Designing an antibody Fv against elongation factor 1-beta

An arginine one residue from the C-terminus is the landmark of this site on elongation factor 1-beta from Nitrososphaerota. Beside it lies a sheet face with hydrophobic residues in the middle and charges around the rim. All structures and binding changes here come from computation, not from lab measurement.

Target sequence: MAKVLMLIRVMPSDETVDLDGLVDKISKGLPEGIELRESKREPIAFGAESLLMAFTMPDEEGHAYALEEYLRSFPEIQEFVTEFVTRI

Starting Fv: VH: QVQLVESGGGLVKPGGSLRLSCAASGFTFSKYTMNWVRQAPGKGLEWVGRIDYDKDNPTTDHAAPVKGRFAISRDDSENTLYLQMNSLKTEDTAVYYCTTNLFSFVGSTLQTTSVWGQGTMVTVSS VL: DIQMTQSPSSLSASVGDRVTITCRAGQSIGKRLNWYQQKPGKAPKLLIYAAKYLASGVPSRFSGSGSGTDFTLTISSLQREDFATYYCQQHKGDDSFGGGTKVEIK

Here is the predicted structure of the unmutated complex.
């Protein structure tokens, strides 16, 4: 089965969130088949940052949903937006 | 520098076999799905197949015209992709490319590009 | 297998022209569409991924649009180096390419 790259922007719940710690937590509990390939901080406003996270997963139904439900489980995440999904 | 180099093309008679190799360098080969794409002289691009990345048993997919005759494999320790072609037909005559799409962050921007080899010519003729 | 119908098969244009190439999928593919450029004797080059995102190093005169079944590649002001053949590729199922559009000098 082919793989897809899913780029997600994650907005922390507030400016006190430890973004490096959040990346570590997300990475350690990922659903089976889903890999965090790379993440970067992005400034969005004075003093605030978001995370850009590049995930790979099998190009099958269910993986994107599982990742989204997993991310919803983090109180440190206010919201997240899928920027795109593309075959790699 | 990122590079893919195909080799192993040549002239073969119908019903024969040939194995193509694709040597990869400059990127983490074991973390990318690899594809074979062919192009008959003067014609368009045709996807041949893909192999995903998985430590134990990477899955493969093949286009209908080659299913059962072609097999894709990879050797991550040698950074090499293979295409085994059996029961070759004249309609398999083409330039064969290996290819992948790479991605990485440059700053906070995700950059994506394609990598293609120069291609290797396979001619199936009596 | 998802059929891709690309049109036109060829076109003639001058430097500075706005060029539009279309690709239609036989069933919905969402935004699972790439565009490639190929010059004679060379391997293809990725221009657009995920229907609208520019690949690294691709000039901003290239743009992609569409979702579902209908997709467009636009070159806003054709340059001399843009005379080439263009292919769409779907990647929702087994990959398939459109038949190509050859852009020739008028």
């Amino acid at each position: 089965m082919a793989k897809v790259l899913m780029l997600i922007r994650v907005m922390p719940s507030d400016e006190t969130v430890d973004l490096d710690g959040l990346v570590d937590k997300i990475s350690k509990g990922l659903p089976e088949g889903i890999e965090l390939r790379e993440s970067k901080r992005e400034p969005i406003a004075f003093g605030a940052e978001s995370l850009l996270m590049a995930f790979t997963m099998p190009d099958e139904e269910g993986h994107a949903y599982a990742l989204e439900e997993y991310l919803r489980s983090f109180p440190e995440i206010q919201e997240f937006v899928t920027e795109f999904v593309t075959r790699i | 520098q990122v590079q893919l180099v195909e080799s192993g093309g040549g002239l073969v008679k119908p019903g024969g076999s040939l194995r193509l190799s694709c040597a990869a360098s400059g990127f983490t080969f074991s973390k990318y799905t690899m594809n074979w794409v062919r192009q008959a002289p003067g014609k368009g691009l045709e996807w041949v197949g893909r192999i995903d990345y998985d430590k134990d048993n990477p899955t493969t997919d093949h286009a209908a015209p080659v299913k059962g005759r072609f097999a894709i494999s990879r050797d991550d320790s040698e950074n090499t992709l293979y295409l085994q072609m059996n029961s070759l037909k004249t309609e398999d005559t083409a330039v064969y490319y290996c290819t992948t799409n790479l991605f990485s962050f440059v700053g906070s921007t995700l950059q994506t590009t394609s990598v293609w080899g120069q291609g290797t010519m396979v001619t199936v003729s009596s | 297998d998802i059929q891709m119908t690309q049109s036109p098969s060829s076109l003639s244009a001058s430097v500075g022209d706005r060029v539009t190439i279309t690709c239609r999928a036989g069933q919905s593919i969402g935004k699972r569409l790439n565009w490639y450029q190929q010059k004679p004797g060379k391997a293809p080059k990725l221009l657009i991924y995920a229907a609208k995102y520019l690949a690294s190093g691709v000039p901003s005169r290239f743009s992609g649009s569409g979702s579902g079944t209908d997709f467009t590649l636009t070159i806003s002001s054709l340059q001399r180096e843009d005379f080439a053949t263009y292919y769409c590729q779907q990647h929702k199922g087994d990959d398939s390419f459109g038949g190509g559009t050859k852009v020739e000098i008028k």

H: and L: mark the binder's heavy and light chains, numbered sequentially along each chain. Residues without a prefix, such as that arginine, R87, belong to the target. Each candidate is built on and compared with the reference, meaning the best design so far.

Candidate 1. The combination of H:Y53→L, H:F103→L and H:F105→V is predicted to weaken binding severely. In the reference, H:Y53 hydrogen-bonds to R37 and T56, while the CDR-H3 phenylalanines cover the sheet, H:F103 around L5 and I88 and H:F105 around L7, L52 and A54. Smaller side chains probably leave this surface underfilled, but the candidate has no reliable pose to inspect.

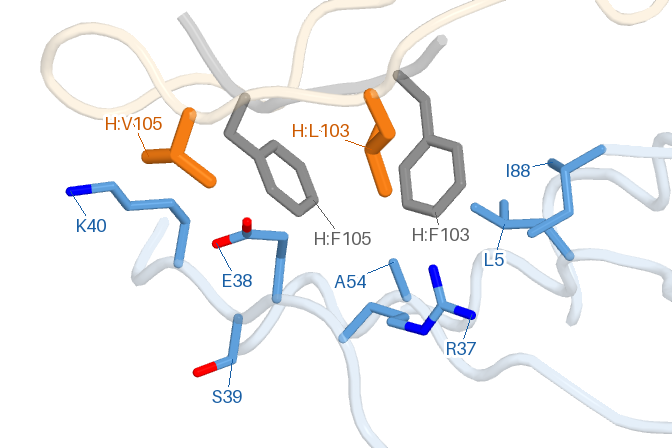
H:F103→L and H:F105→V near L5, R37, K40 and A54, with old side chains gray, new ones orange and target residues blue. Dashes in these pictures mark polar contacts in a single prediction; a bond that most other predictions lack is treated as absent in the text.

Candidate 2. Introducing H:K31→E, H:D52→G and H:S108→G is expected to lower binding sharply. H:K31 forms a salt bridge with E35, which a glutamate would tend to repel. The glycines remove side chains that rest against M1 and K3 (H:D52) and E42 (H:S108). Again no dependable pose emerges, and the effects cannot be separated.

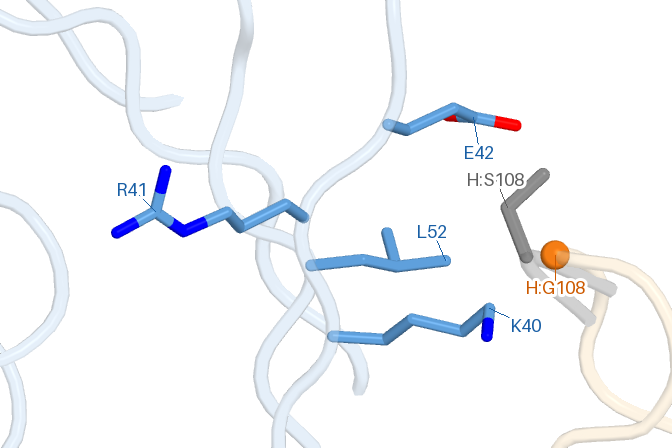
H:S108→G near K40, R41, E42 and L52.

Candidate 3. Following H:T33→Y, L:R32→A and L:K92→E, the Fv is predicted to bind much more weakly. Its placement is uncertain, but alanine cannot keep the L:R32 salt bridge to D59, and L:E92 would put an acid near that same aspartate. Tyrosine may also crowd the spot where H:T33 grazes K3 and I88.

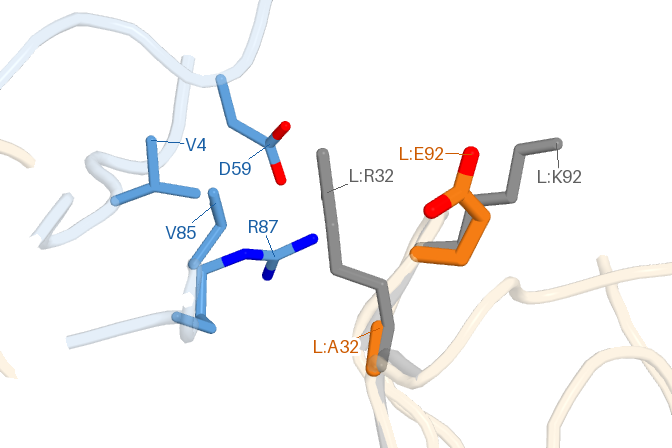
L:R32→A and L:K92→E laid onto the reference pose, near D59 and R87.

Candidate 4. Predicted binding with H:R50→Y, H:Y53→L and L:Y49→F holds. H:Y50 hydrogen-bonds to the A2 backbone and removes a positive charge near R87. H:L53 keeps contact with K3 but gives up the bonds to R37 and T56, while L:F49 still lies against F84 and T86. Gains and losses may cancel, and the reference stays. Since H:L53 is tolerated here, the phenylalanine replacements become the likelier problem in candidate 1.

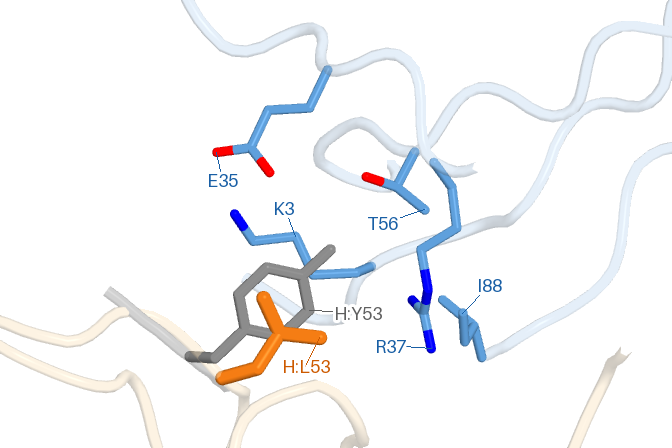
H:Y53→L near K3, R37 and T56.

Candidate 5. With H:S104→E, the computed affinity rises. The CDR-H3 serine only brushes E38, and the glutamate has no lasting target contact. Next door, H:F103 trades R37 for T86, while the H:K31 bridge to E35 and the H:Y53 bond to T56 disappear. These contacts do not explain the gain well. This becomes the reference.

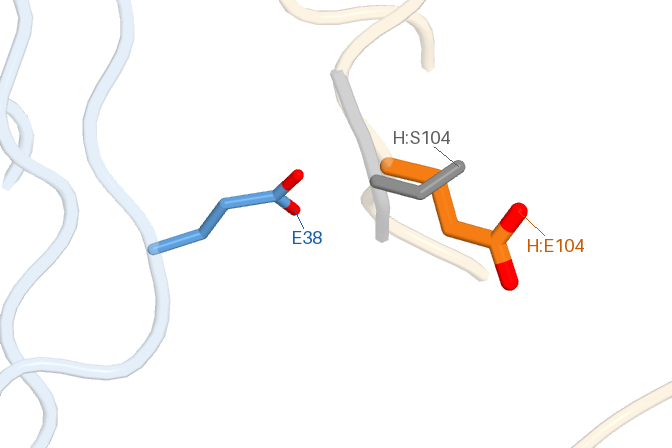
H:S104→E beside E38.

Candidate 6. H:G107→Y weakens predicted binding and is discarded. Both residues merely skim K40, so the ring adds little direct contact. The CDR-H3 loop may need glycine's backbone freedom, though the contacts show no clear cause.

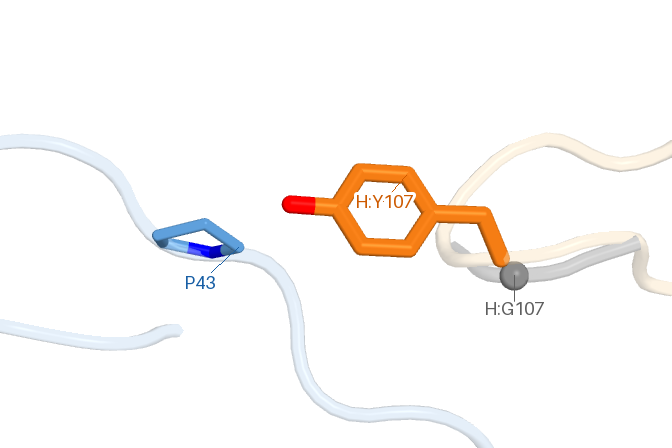
H:G107→Y near P43.

Candidate 7. Introducing H:N101→K is predicted to raise binding. The asparagine has no stable target contact, whereas the longer lysine just reaches R87 and I88, where its charge could suit the chain's terminal carboxylate. Elsewhere, H:K31 regains E35, H:D52 pairs with K3, and H:T33 settles against I88. The replacement joins the reference.

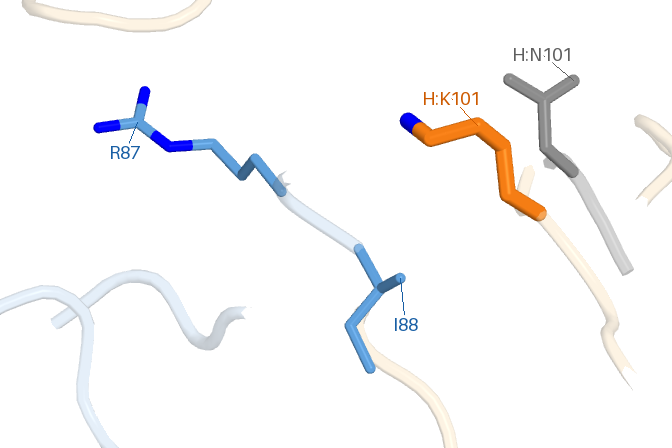
H:N101→K near R87 and I88.

Candidate 8. Following H:Y53→W, H:T59→F and L:Y53→M, the modelled Fv binds more weakly. All the new side chains touch the target, but the original hydrogen bonds go: H:Y53 to R37 and T56, H:T59 to the M1 backbone, and L:Y53 to the E83 backbone. Salt bridges to E35 and K3 vanish too. Nonpolar contact seems a poor exchange for this set of polar links, and the reference stands.

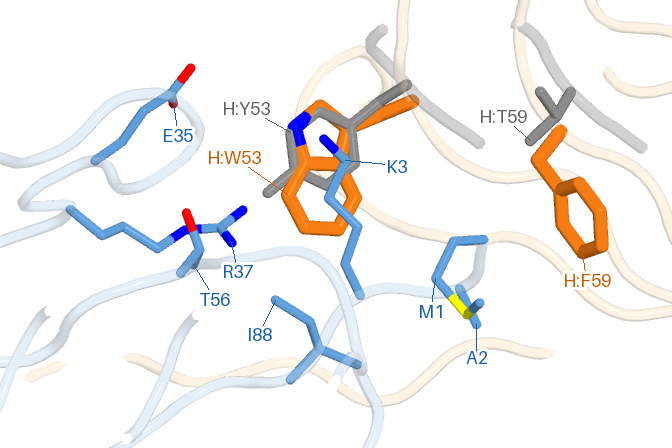
H:Y53→W and H:T59→F near M1, K3, R37 and T56.

Candidate 9. Computed binding with L:G93→P worsens. The proline keeps this CDR-L3 position's backbone hydrogen bond to R87, but neighboring L:K92 loses its own, and H:D52 loses its bridge to K3. The rigid ring may distort the loop around R87. Glycine stays.

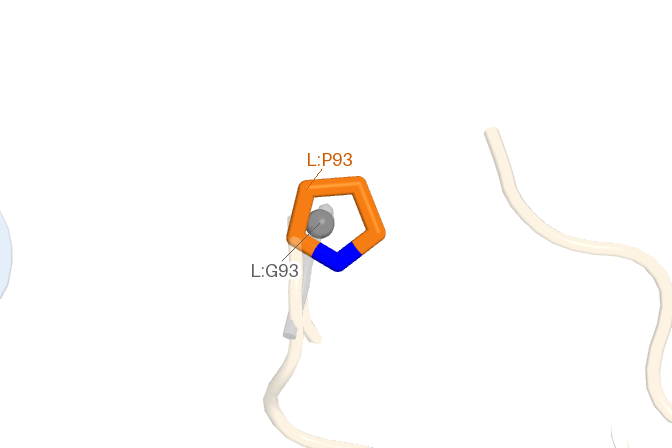
L:G93→P, with no target residue close enough to be drawn.

Candidate 10. With L:K92→R, the predicted affinity stays about where it is. The charge is conserved, but the backbone bond to R87 fades to a glancing contact, and the arginine finds no acidic partner. It is not adopted here.

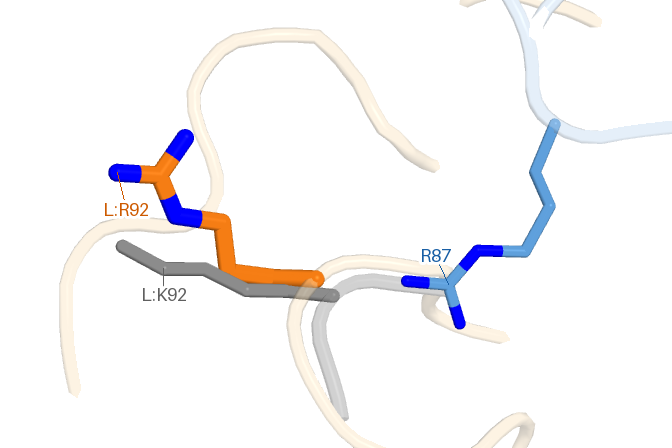
L:K92→R beside R87.

Candidate 11. The pair H:N57→G and L:H91→D improves predicted binding. The CDR-L3 aspartate keeps the histidine's backbone bond to R87 and adds hydrogen bonds to T86 and the R87 backbone. An acid plausibly suits this basic neighborhood. H:57 has no steady target contact either way, but glycine could reshape CDR-H2, where H:D52 shifts from its K3 bridge to the M1 backbone. Neither replacement is tested alone, and both enter the reference.

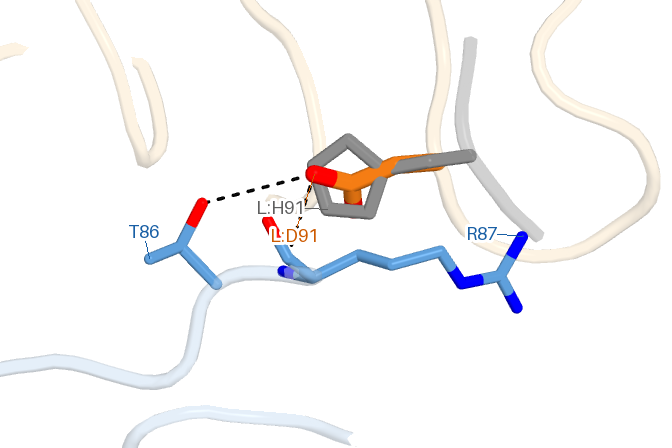
L:H91→D beside T86 and R87.

Candidate 12. Introducing H:T109→M, L:A55→S and L:K92→R is expected to leave binding essentially intact. H:109 and L:55 make no sustained target contact before or after. L:R92 now forms salt bridges with D59 and E61 while keeping its backbone bond to R87. New salt bridges need not yield a net gain, perhaps because exposed charges are already well solvated. The reference is unchanged.

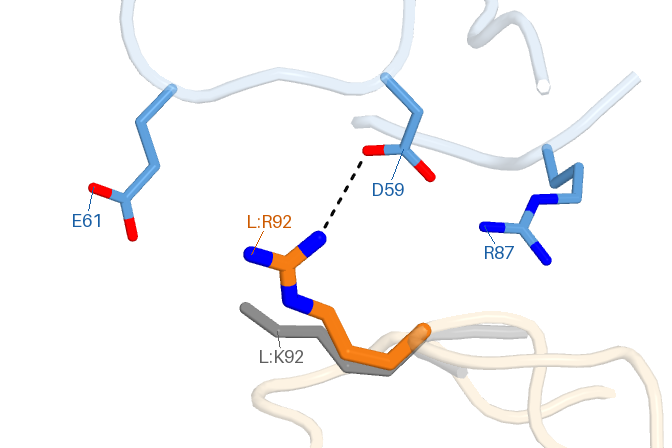
L:K92→R with D59, E61 and R87.

Candidate 13. Following H:T112→L, L:A55→S and L:K92→R, the Fv is predicted to bind more strongly. L:R92 pairs with E61, and L:S55 remains uninvolved. Unlike the threonine, H:L112 lightly touches L5, T86 and I88, while H:F103 gains T56 and H:F105 regains L7. Comparison with candidate 12 suggests that leucine helps fill out the hydrophobic center, although H:M109 could have masked a benefit from the shared replacements. All three are carried forward.

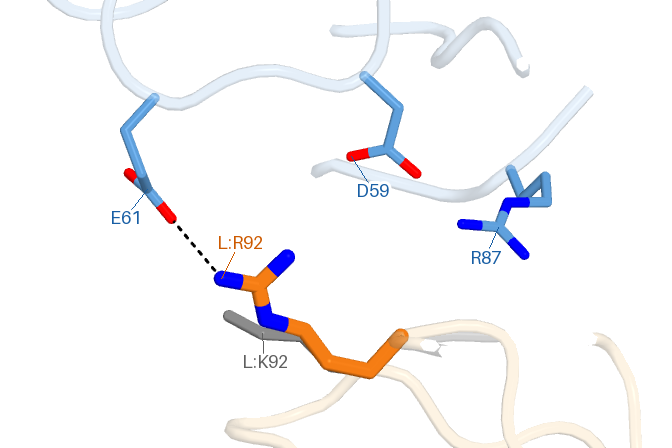
L:K92→R near D59, E61 and R87.

Candidate 14. Modelled binding with L:R32→T worsens. This CDR-L1 arginine sits close to the like-charged R87, but it also forms a salt bridge with D59. Threonine rests against R87 and loses the bridge, and L:A50 loses contact with F84. Reaching D59 apparently outweighs the repulsion, so arginine stays.

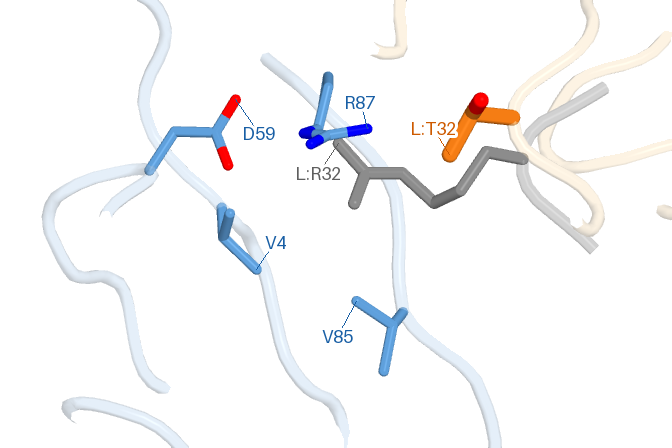
L:R32→T near D59 and R87.

Candidate 15. With H:F105→H and L:Y49→M, the predicted affinity falls. Histidine hydrogen-bonds to E38 but abandons the phenylalanine's broad contact with L7, S39, K40, L52 and A54. At framework position L:49, methionine keeps F84 and loses T86. Both changes reduce coverage of the sheet, the likely cost, and neither is kept.

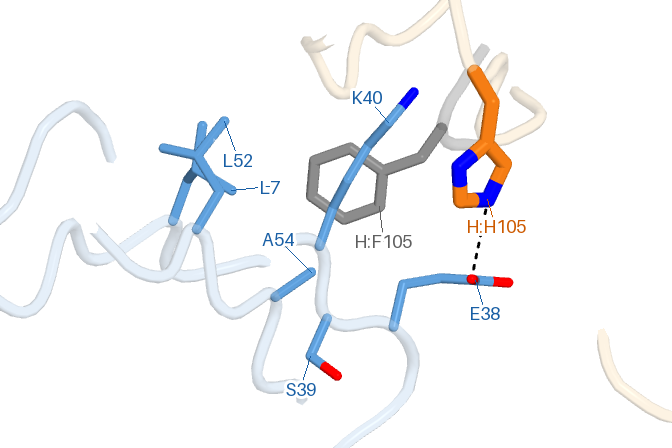
H:F105→H near L7, E38, K40, L52 and A54.

Candidate 16. The combination of H:Y32→F, L:R32→V and L:G93→V is predicted to weaken binding greatly. H:32 grazes R37 as either residue. L:V32 loses the D59 bridge, L:V93 loses the backbone bond to R87, and H:K101 also drops its bond to the R87 backbone. Candidates 9 and 14 suggest that both light-chain positions contribute. The reference stands.

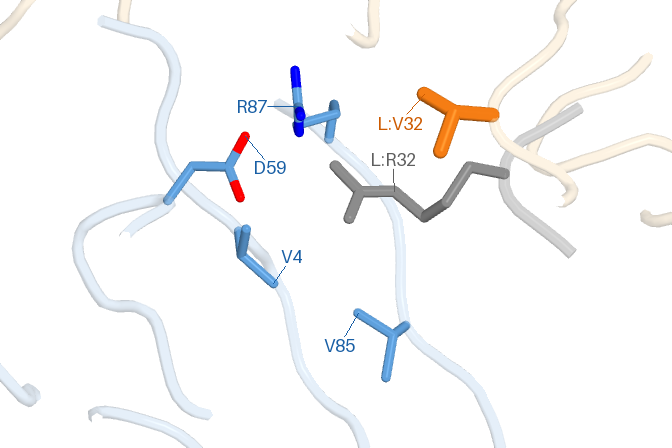
L:R32→V near D59 and R87.

The best design overall is candidate 13, predicted to bind far better than the starting Fv, with a confidently modelled interface. It carries H:N57→G, H:N101→K, H:S104→E, H:T112→L, L:A55→S, L:H91→D and L:K92→R.

Final Fv: VH: QVQLVESGGGLVKPGGSLRLSCAASGFTFSKYTMNWVRQAPGKGLEWVGRIDYDKDGPTTDHAAPVKGRFAISRDDSENTLYLQMNSLKTEDTAVYYCTTKLFEFVGSTLQLTSVWGQGTMVTVSS VL: DIQMTQSPSSLSASVGDRVTITCRAGQSIGKRLNWYQQKPGKAPKLLIYAAKYLSSGVPSRFSGSGSGTDFTLTISSLQREDFATYYCQQDRGDDSFGGGTKVEIK

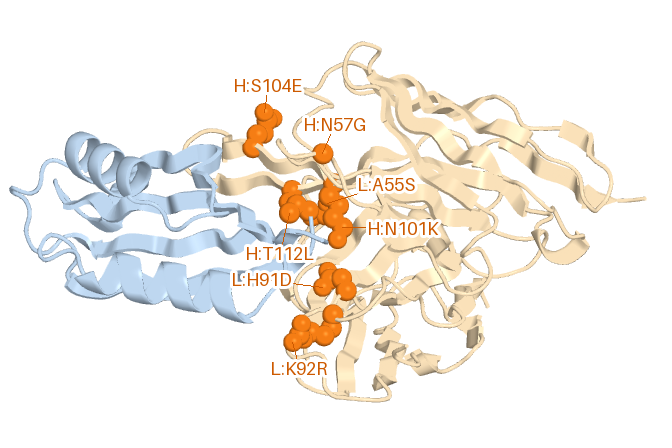
The final complex, with the target pale blue, the binder pale orange and side chains that differ from the start as orange spheres.

The predictions favor a hydrophobic center on the sheet: phenylalanines at H:103 and H:105, leucine at H:110 against L7 and F84, probably leucine at H:112, and an aromatic ring at L:49. Around R87, they favor backbone hydrogen bonds from L:91 to L:93, with glycine at L:93, aspartates at L:91 and L:95, and lysine at H:101 reaching the target's tail. At the rim, they favor arginine at L:32 for D59, a basic residue at L:92, and hydroxyl groups reaching R37, M1 and E83. Glutamate at H:104 also helps, for unclear reasons. They argue against shrinking the central rings, replacing the glycines at H:107 and L:93 with larger residues, removing the charge at L:32, or trading several rim hydrogen bonds for nonpolar contact at once.